Substitutions in a nanobody against a YheU family protein

The target is a YheU family protein from Simiduia.

Target sequence: MIVIPPEQLPPETLQALIEEFVTRDGTDYGEQEVDLATKVTQLREQLRRKQVLIVYDLGAEQANLMTRETYQQQVEQLQAQAPD

Starting nanobody, numbered sequentially along the chain: QVQLVESGGGLVQAGGSLRLSCAVSGRPISRFHMGWFRQAPGKEREFVAGISKNGKFTYVADSAKGRFTISRDNAKNSVYLQMDSLKPEDTALYYCAAALVLRLSDDARESDYLYWGQGTQVTVSS

Modelled complex:
Amino acid sequence: MIVIPPEQLPPETLQALIEEFVTRDGTDYGEQEVDLATKVTQLREQLRRKQVLIVYDLGAEQANLMTRETYQQQVEQLQAQAPD
Amino acid sequence: QVQLVESGGGLVQAGGSLRLSCAVSGRPISRFHMGWFRQAPGKEREFVAGISKNGKFTYVADSAKGRFTISRDNAKNSVYLQMDSLKPEDTALYYCAAALVLRLSDDARESDYLYWGQGTQVTVSS
């Protein structure tokens, strides 16, 4: 896993990742009043505060967004599989 | 078992160059991101540079940016730090380390690194 700071991505690439994340995670909002632009703004703030991270997977050749908590869990799983 | 052994340290005058090597045994380095850290006397160990396991992603800390270059040779199971335009402030014990996660920023964490060498001394005189 590689953690990439948002400022190291082209702005259009960062925007596409943000839009993919808010759209993909848009299950069951029911009568949702929060529009896409508001979700994008909120996620950009979470990225700035490092509450959400950009994580690149070399195997899949794909960047994903994840919360800091999810990242920590995945790091723990990876390190638990490391040989002595 | 994974073992890391640094070499190439020494005494050099300011403005000079050194090339550090890190030989890894026990596991192929193609499975790890690799990093260099350094510790000056009386200071905390700090991140210097990192390189991804495929070699495509590198980062050099702000204090060394433009002067140091990290590289790897997976066929030789080795990682290198080319240090140019050395300054007395670069005087430190330099450590090679291996990780499963890489941060491309100055806030890279020692706790992300699973295996460490014992270090090689670099001394830069004025």
């Amino acid at each position: 896993m590689i953690v990439i700071p948002p400022e190291q991505l082209p702005p259009e690439t960062l925007q596409a990742l943000i839009e993919e994340f808010v759209t993909r995670d848009g299950t069951d909002y029911g009568e949702q009043e929060v529009d896409l632009a508001t979700k994008v703004t909120q996620l950009r703030e979470q990225l700035r505060r490092k509450q959400v991270l950009i994580v690149y997977d070399l195997g899949a050749e794909q960047a994903n967004l994840m919360t800091r908590e999810t990242y920590q869990q995945q790091v723990e799983q990876l390190q638990a599989q490391a040989p002595d | 078992q994974v073992q890391l052994v640094e070499s190439g340290g020494g005494l050099v005058q300011a403005g000079g160059s050194l090339r550090l090597s890190c030989a890894v045994s026990g596991r192929p380095i193609s499975r790890f991101h690799m990093g260099w850290f350094r510790q000056a006397p009386g200071k905390e160990r700090e991140f210097v540079a990192g390189i991804s396991k495929n070699g495509k992603f590198t980062y050099v800390a702000d204090s060394a940016k433009g002067r140091f270059t990290i590289s790897r040779d997976n066929a030789k199971n080795s990682v290198y730090l080319q240090m140019d335009s050395l300054k007395p402030e670069d005087t430190a014990l330099y450590y090679c380390a291996a990780a499963l996660v890489l941060r491309l920023s100055d806030d890279a964490r020692e706790s992300d690194y699973l295996y460490w060498g014992q270090g090689t001394q670099v001394t830069v005189s004025s």

All structures and binding effects here come from computation, and none from measurement.

1. The first mutant carries S52F in CDR2, where the small serine only grazes target I2 and L58. With S52F in place, predicted binding is far weaker than for the template, the best design so far and at this point the starting nanobody. No reliable bound arrangement emerges. A phenyl ring probably needs more room than this site offers.

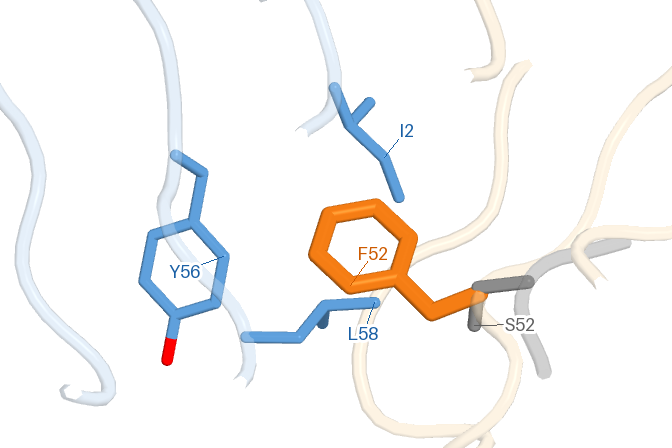
S52F beside target I2, Y56 and L58, with the old side chain gray, the new one orange and target residues blue. These views use one predicted model apiece and draw its polar contacts as dashes; some don't hold up in repeat predictions, and the text doesn't count them.

2. L102W alters CDR3, where L102 forms backbone-to-backbone hydrogen bonds with M1 and V3 of the target's N-terminal strand. Next to the template, this mutant is predicted to bind much worse, and it finds no convincing position on the target. Tryptophan has the same backbone groups, so its bulk is the likely obstacle to strand pairing.

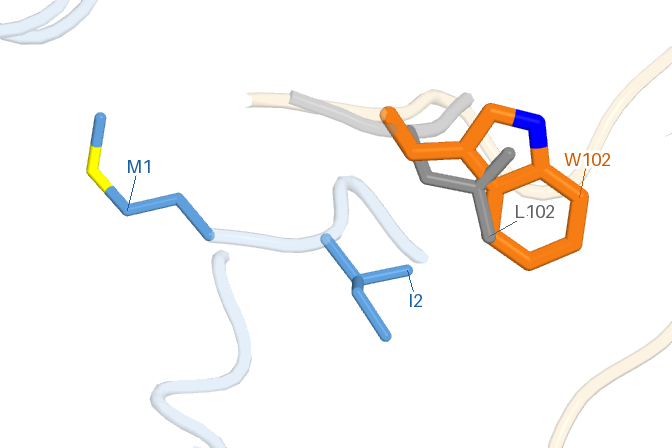
L102W with target M1 and I2.

3. K53S shortens a CDR2 lysine that rests against target L58. The predicted consequence for complex formation is a gain. The serine only brushes L58, while binder L100 picks up contact with target A82. Removing a long, charged side chain from beside a hydrophobic one may let the nanobody settle more comfortably. K53S enters the template.

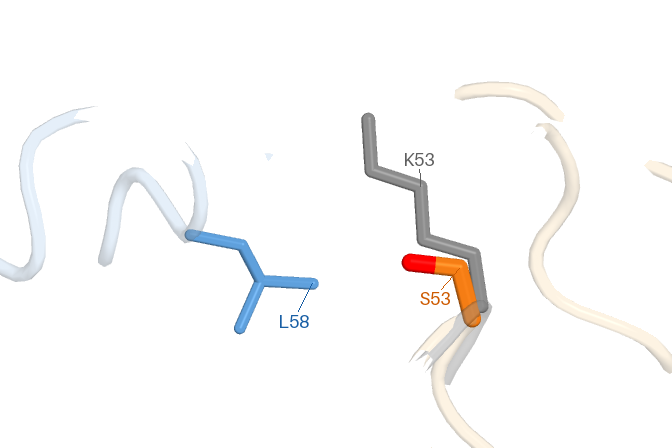
K53S with target L58.

4. This mutant combines F57Y, L100I and D112H. In CDR2, F57 lies against target I2, Y56 and L58. In CDR3, L100 pairs its backbone with target M1 and contacts L78 and A82, while D112 makes a backbone hydrogen bond with target Q79. The mutant is likely to bind far less avidly than the template, and its placement is uncertain. A hydroxyl in a hydrophobic patch or a beta-branched residue in a close fit could be responsible, but the substitutions cannot be separated.

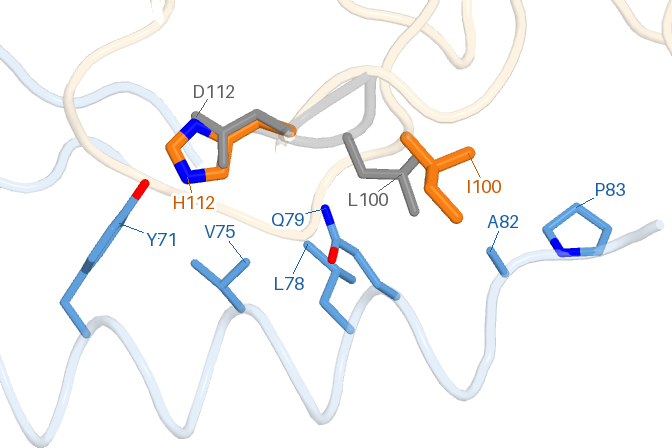
L100I and D112H laid onto the earlier design's pose, with target Y71, V75, L78, Q79, A82 and P83.

5. F57Q replaces the ring that covers target I2, Y56 and L58, and D112Y replaces the aspartate bonded to target Q79. With both in place, predicted binding is far weaker than for the template, and no dependable complex forms. Polar glutamine is plausibly a poor partner for that hydrophobic patch, although the large tyrosine may also interfere.

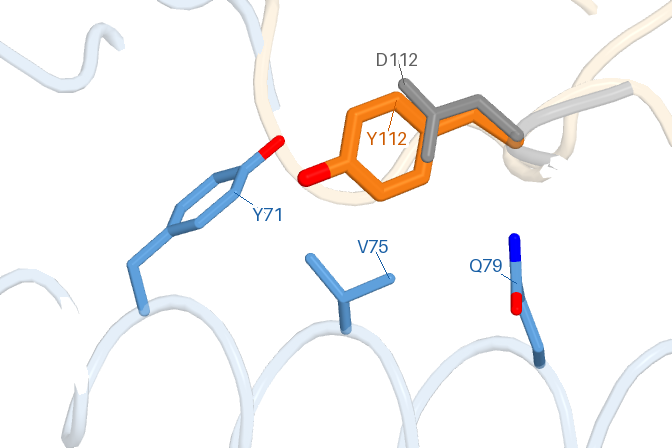
D112Y laid onto the earlier design's pose, with target Y71, V75 and Q79.

6. Y59T changes a CDR2 tyrosine in slight contact with target Q8, and R109Q changes a CDR3 arginine close to target R68. Next to the template, the mutant is predicted to bind better. Neither new residue keeps a lasting contact with the target. Relief of repulsion between the arginines is a reasonable explanation, though R109Q is not tested alone. Both substitutions are carried forward.

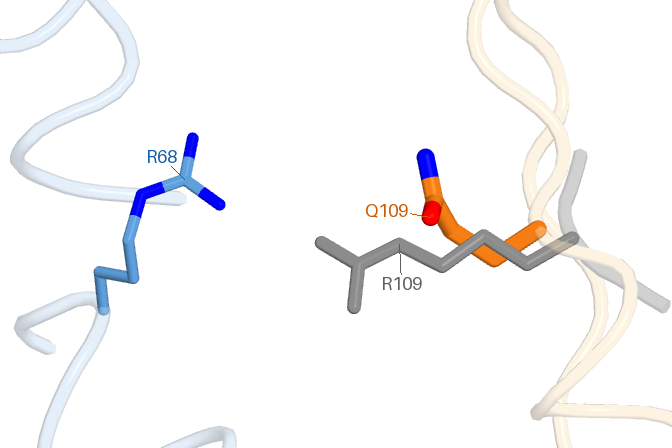
R109Q with target R68.

7. F57L, L100I and L102F come together. F57 sits on target I2, Y56 and L58; L100 and L102 pair with the target's first strand, and L100 also meets L78 and A82. For complex formation, the prediction is a large loss, with no well-defined binding mode. All the replacements are hydrophobic, which suggests that shape matters here as well as greasiness.

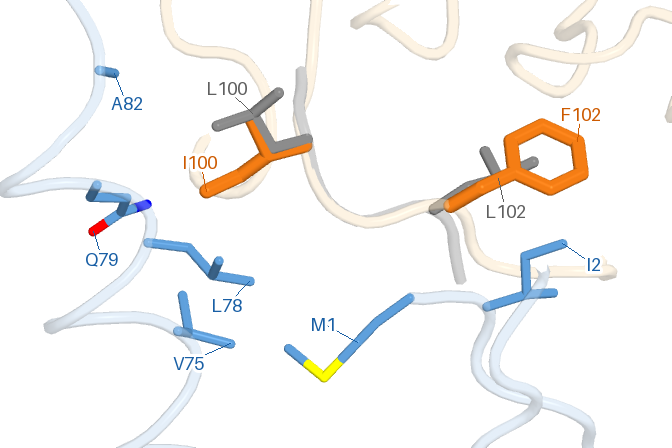
L100I and L102F with target M1, I2, V75, L78, Q79 and A82.

8. F57R replaces the phenylalanine on the target's hydrophobic patch, alongside V101P and L104P in CDR3. V101 contacts target M1, Y71 and V75, while L104 leans on I2 and hydrogen-bonds through its backbone to V3 and Q8. This mutant is likely to bind far less avidly than the template, and it cannot be placed with confidence. Proline lacks a backbone NH and could disrupt strand pairing, while arginine brings charge to a nonpolar surface. Either might suffice.

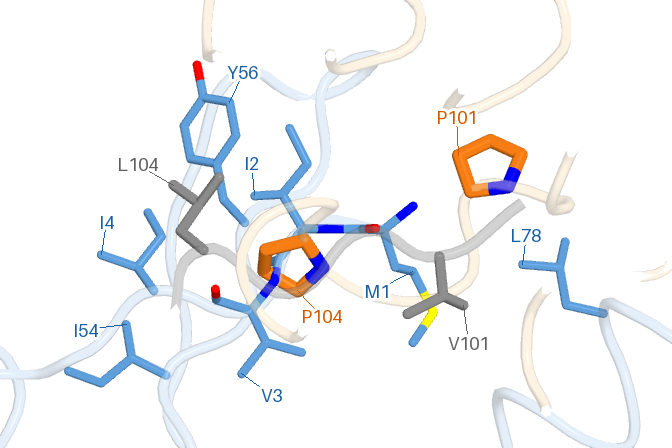
L104P and V101P laid onto the earlier design's pose, with target M1, I2, V3, I4, I54, Y56 and L78.

9. This mutant carries F32Y in CDR1, the reversion T59Y, and D112L. F32 and T59 have no persistent target contacts, and D112 has its backbone bond to target Q79. With these in place, predicted binding is stronger than for the template. Y32 lightly touches target P83, Y59 again grazes Q8, and L112 keeps the bond to Q79. Binder R103 also gains a hydrogen bond to target Y71. Leucine may suit the nearby helix better than a charged aspartate does, but the credit belongs to the set, and all three join the template.

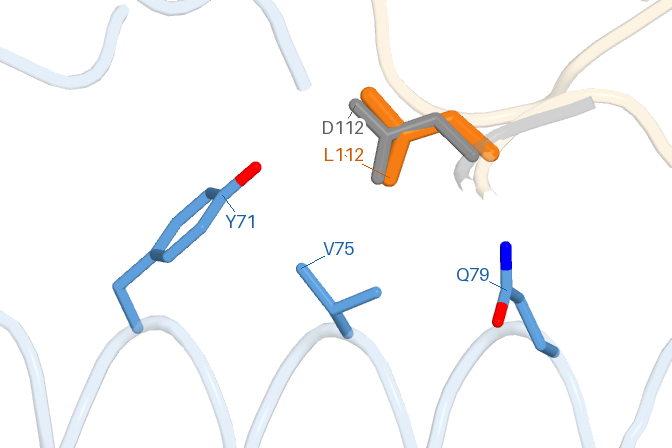
D112L with target Y71, V75 and Q79.

10. L102I swaps the leucine paired with target M1 and V3 for its isomer. Next to the template, the mutant is predicted to bind much worse. The backbone bonds survive, and I102 now contacts target I2. Elsewhere, binder S52 gains contact with target I2 and binder L112 with V75, but F57 loses target L58 and L100 loses L78. Branching nearer the backbone seems to shift the fit. Together with the aromatic replacements, this suggests that position 102 is sensitive to side-chain shape.

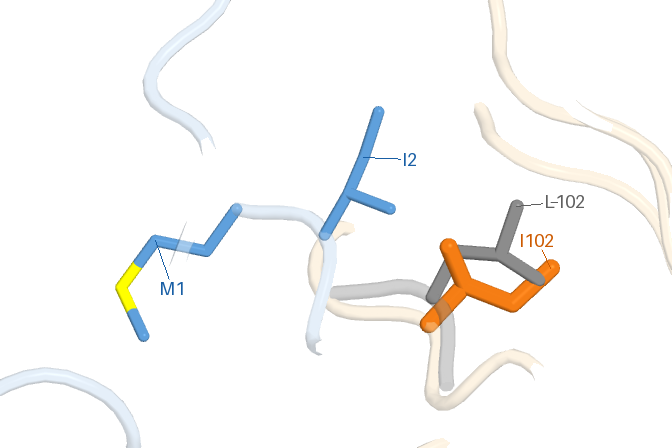
L102I with target M1 and I2.

11. F57V shrinks the residue spanning target I2, Y56 and L58, and L112M replaces the leucine bonded to target Q79. The expected effect on complex formation is a large loss. V57 reaches only I2, while M112 rests on target V75 and no longer shows the bond to Q79. Valine is probably too short to cover the patch, though the change at 112 may share responsibility.

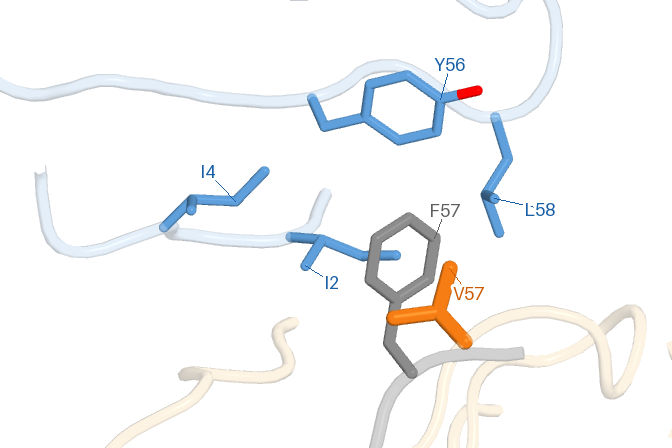
F57V with target I2, I4, Y56 and L58.

12. F57G removes the side chain covering target I2, Y56 and L58. It comes with L100F, at the leucine meeting target M1 and L78, and V101M, at the valine among target M1, Y71 and V75. The mutant is likely to bind far less avidly than the template, and no credible complex is obtained. Glycine would leave the patch bare, and the larger CDR3 residues may crowd the target's helix.

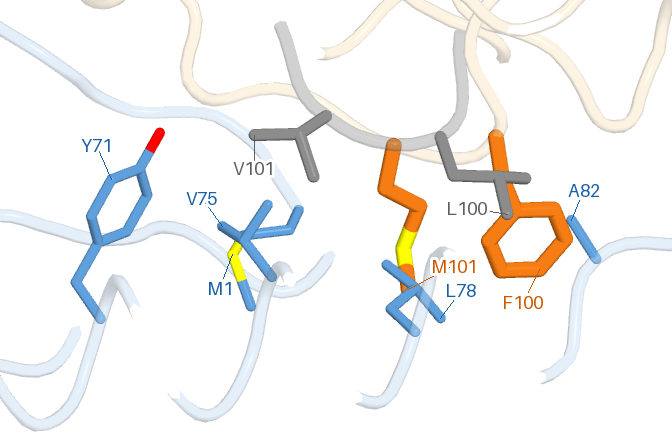
V101M and L100F laid onto the earlier design's pose, with target M1, Y71, V75, L78 and A82.

13. N54Q lengthens a CDR2 asparagine that now only skims target L58. With N54Q in place, predicted binding is about the same as for the template. The glutamine makes no consistent contact, and binder F57 loses its contact with target L58. Position 54 appears peripheral, and that lost contact need not be costly in itself. The template keeps asparagine.

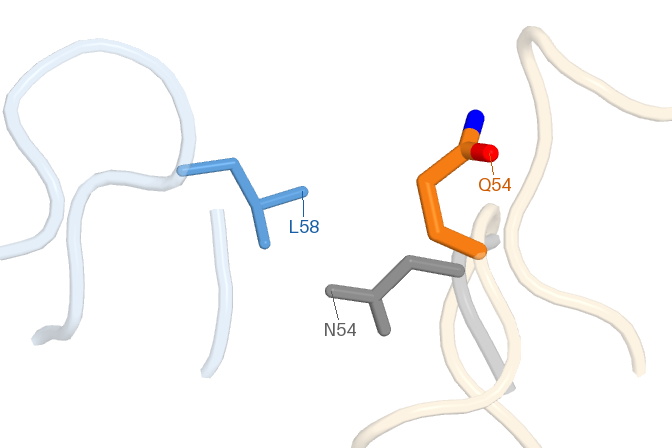
N54Q with target L58.

14. Y59F removes the hydroxyl from the tyrosine grazing target Q8, and S105L enlarges a CDR3 serine that just reaches target P5. Next to the template, this mutant is predicted to bind worse. F59 still grazes Q8, and L105 nestles against target V3, P5 and K50, but binder L104 loses its backbone bond to Q8. The added bulk may displace the loop, at a cost that the new packing does not repay.

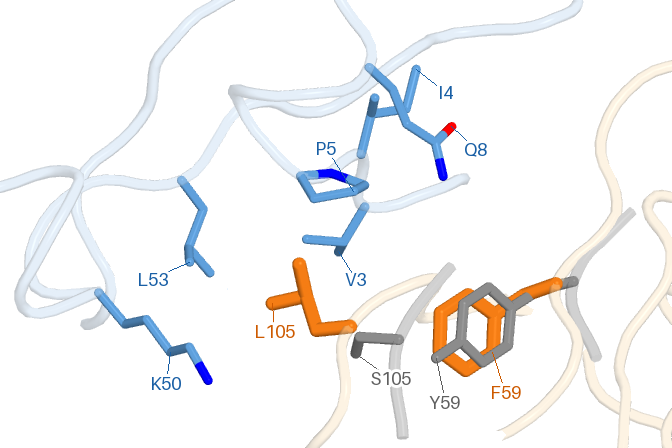
S105L and Y59F with target V3, I4, P5, Q8, K50 and L53.

15. S111R and Y115F both lie in CDR3. S111 is in marginal contact with target Q79, and Y115 hydrogen-bonds to the backbone of target P83. The computed result for complex formation is a loss. R111 gains a backbone bond with Q79, but F115, lacking the hydroxyl, only brushes P83. The missing tyrosine bond is a plausible cause, although the arginine may contribute.

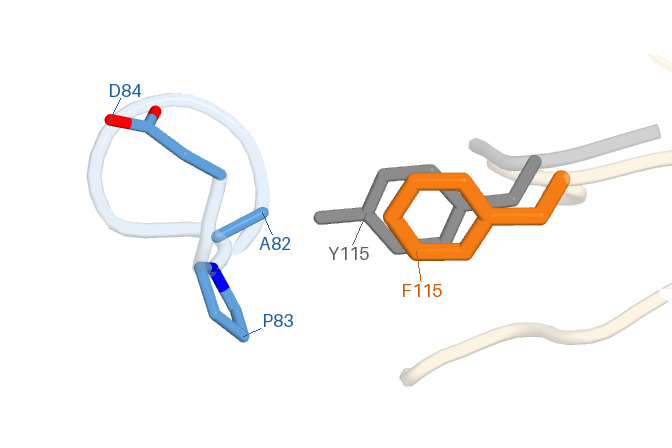
Y115F with target A82, P83 and D84.

16. R103A, S111E and L112A alter CDR3 together. R103 lies along target V3 and hydrogen-bonds to Y71, S111 skims target Q79, and L112 makes a backbone bond to it. The mutant is likely to bind far less avidly than the template. E111 gains a backbone bond with Q79, but A103 and A112 retain only faint contact with V3 and Q79, respectively, and the bond to Y71 is gone. The truncations probably remove useful support on the target's strand and helix.

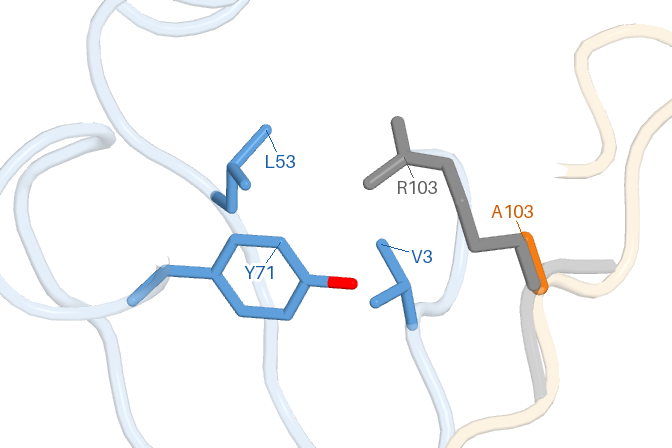
R103A with target V3, L53 and Y71.

The best design overall is mutant 9, which differs from the start by F32Y, K53S, R109Q and D112L. It is predicted to bind far better than the starting nanobody, with a confidently modelled interface.

Final sequence: QVQLVESGGGLVQAGGSLRLSCAVSGRPISRYHMGWFRQAPGKEREFVAGISSNGKFTYVADSAKGRFTISRDNAKNSVYLQMDSLKPEDTALYYCAAALVLRLSDDAQESLYLYWGQGTQVTVSS

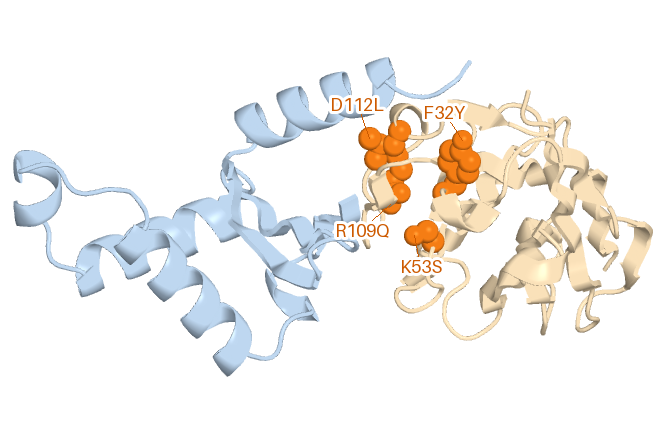
The whole final complex, with the target pale blue, the binder pale orange and side chains that differ from the start as orange spheres.

For this target, the predictions favor a CDR3 whose backbone pairs with the N-terminal strand at M1 and V3, through binder L100, L102 and L104. Position 102 prefers leucine to the alternatives tried. Binder L100 and V101 supply compact hydrophobic side chains against the target's Y71 to L78 stretch of helix, and R103 links target V3 with Y71. In CDR2, phenylalanine at 57 covers target I2, Y56 and L58. Every mutant lacking it fares far worse, although each carries other substitutions too.

Around this core, the favored design has small serines at 52 and 53, neutral glutamine at 109, leucine at 112, and tyrosine at 115 to bond with target P83. Its other contacts, not tested by substitution, include binder H33 with target M1 and I2, R27 with target P83 and D84, and a salt bridge from D107 to target K50. The predictions argue against bulk at 52 and 102 and, less directly, against bulk at 105, proline in the pairing segment, truncation of R103 and positive charge near target R68. Added contacts do not guarantee better predicted binding when they disturb the existing fit.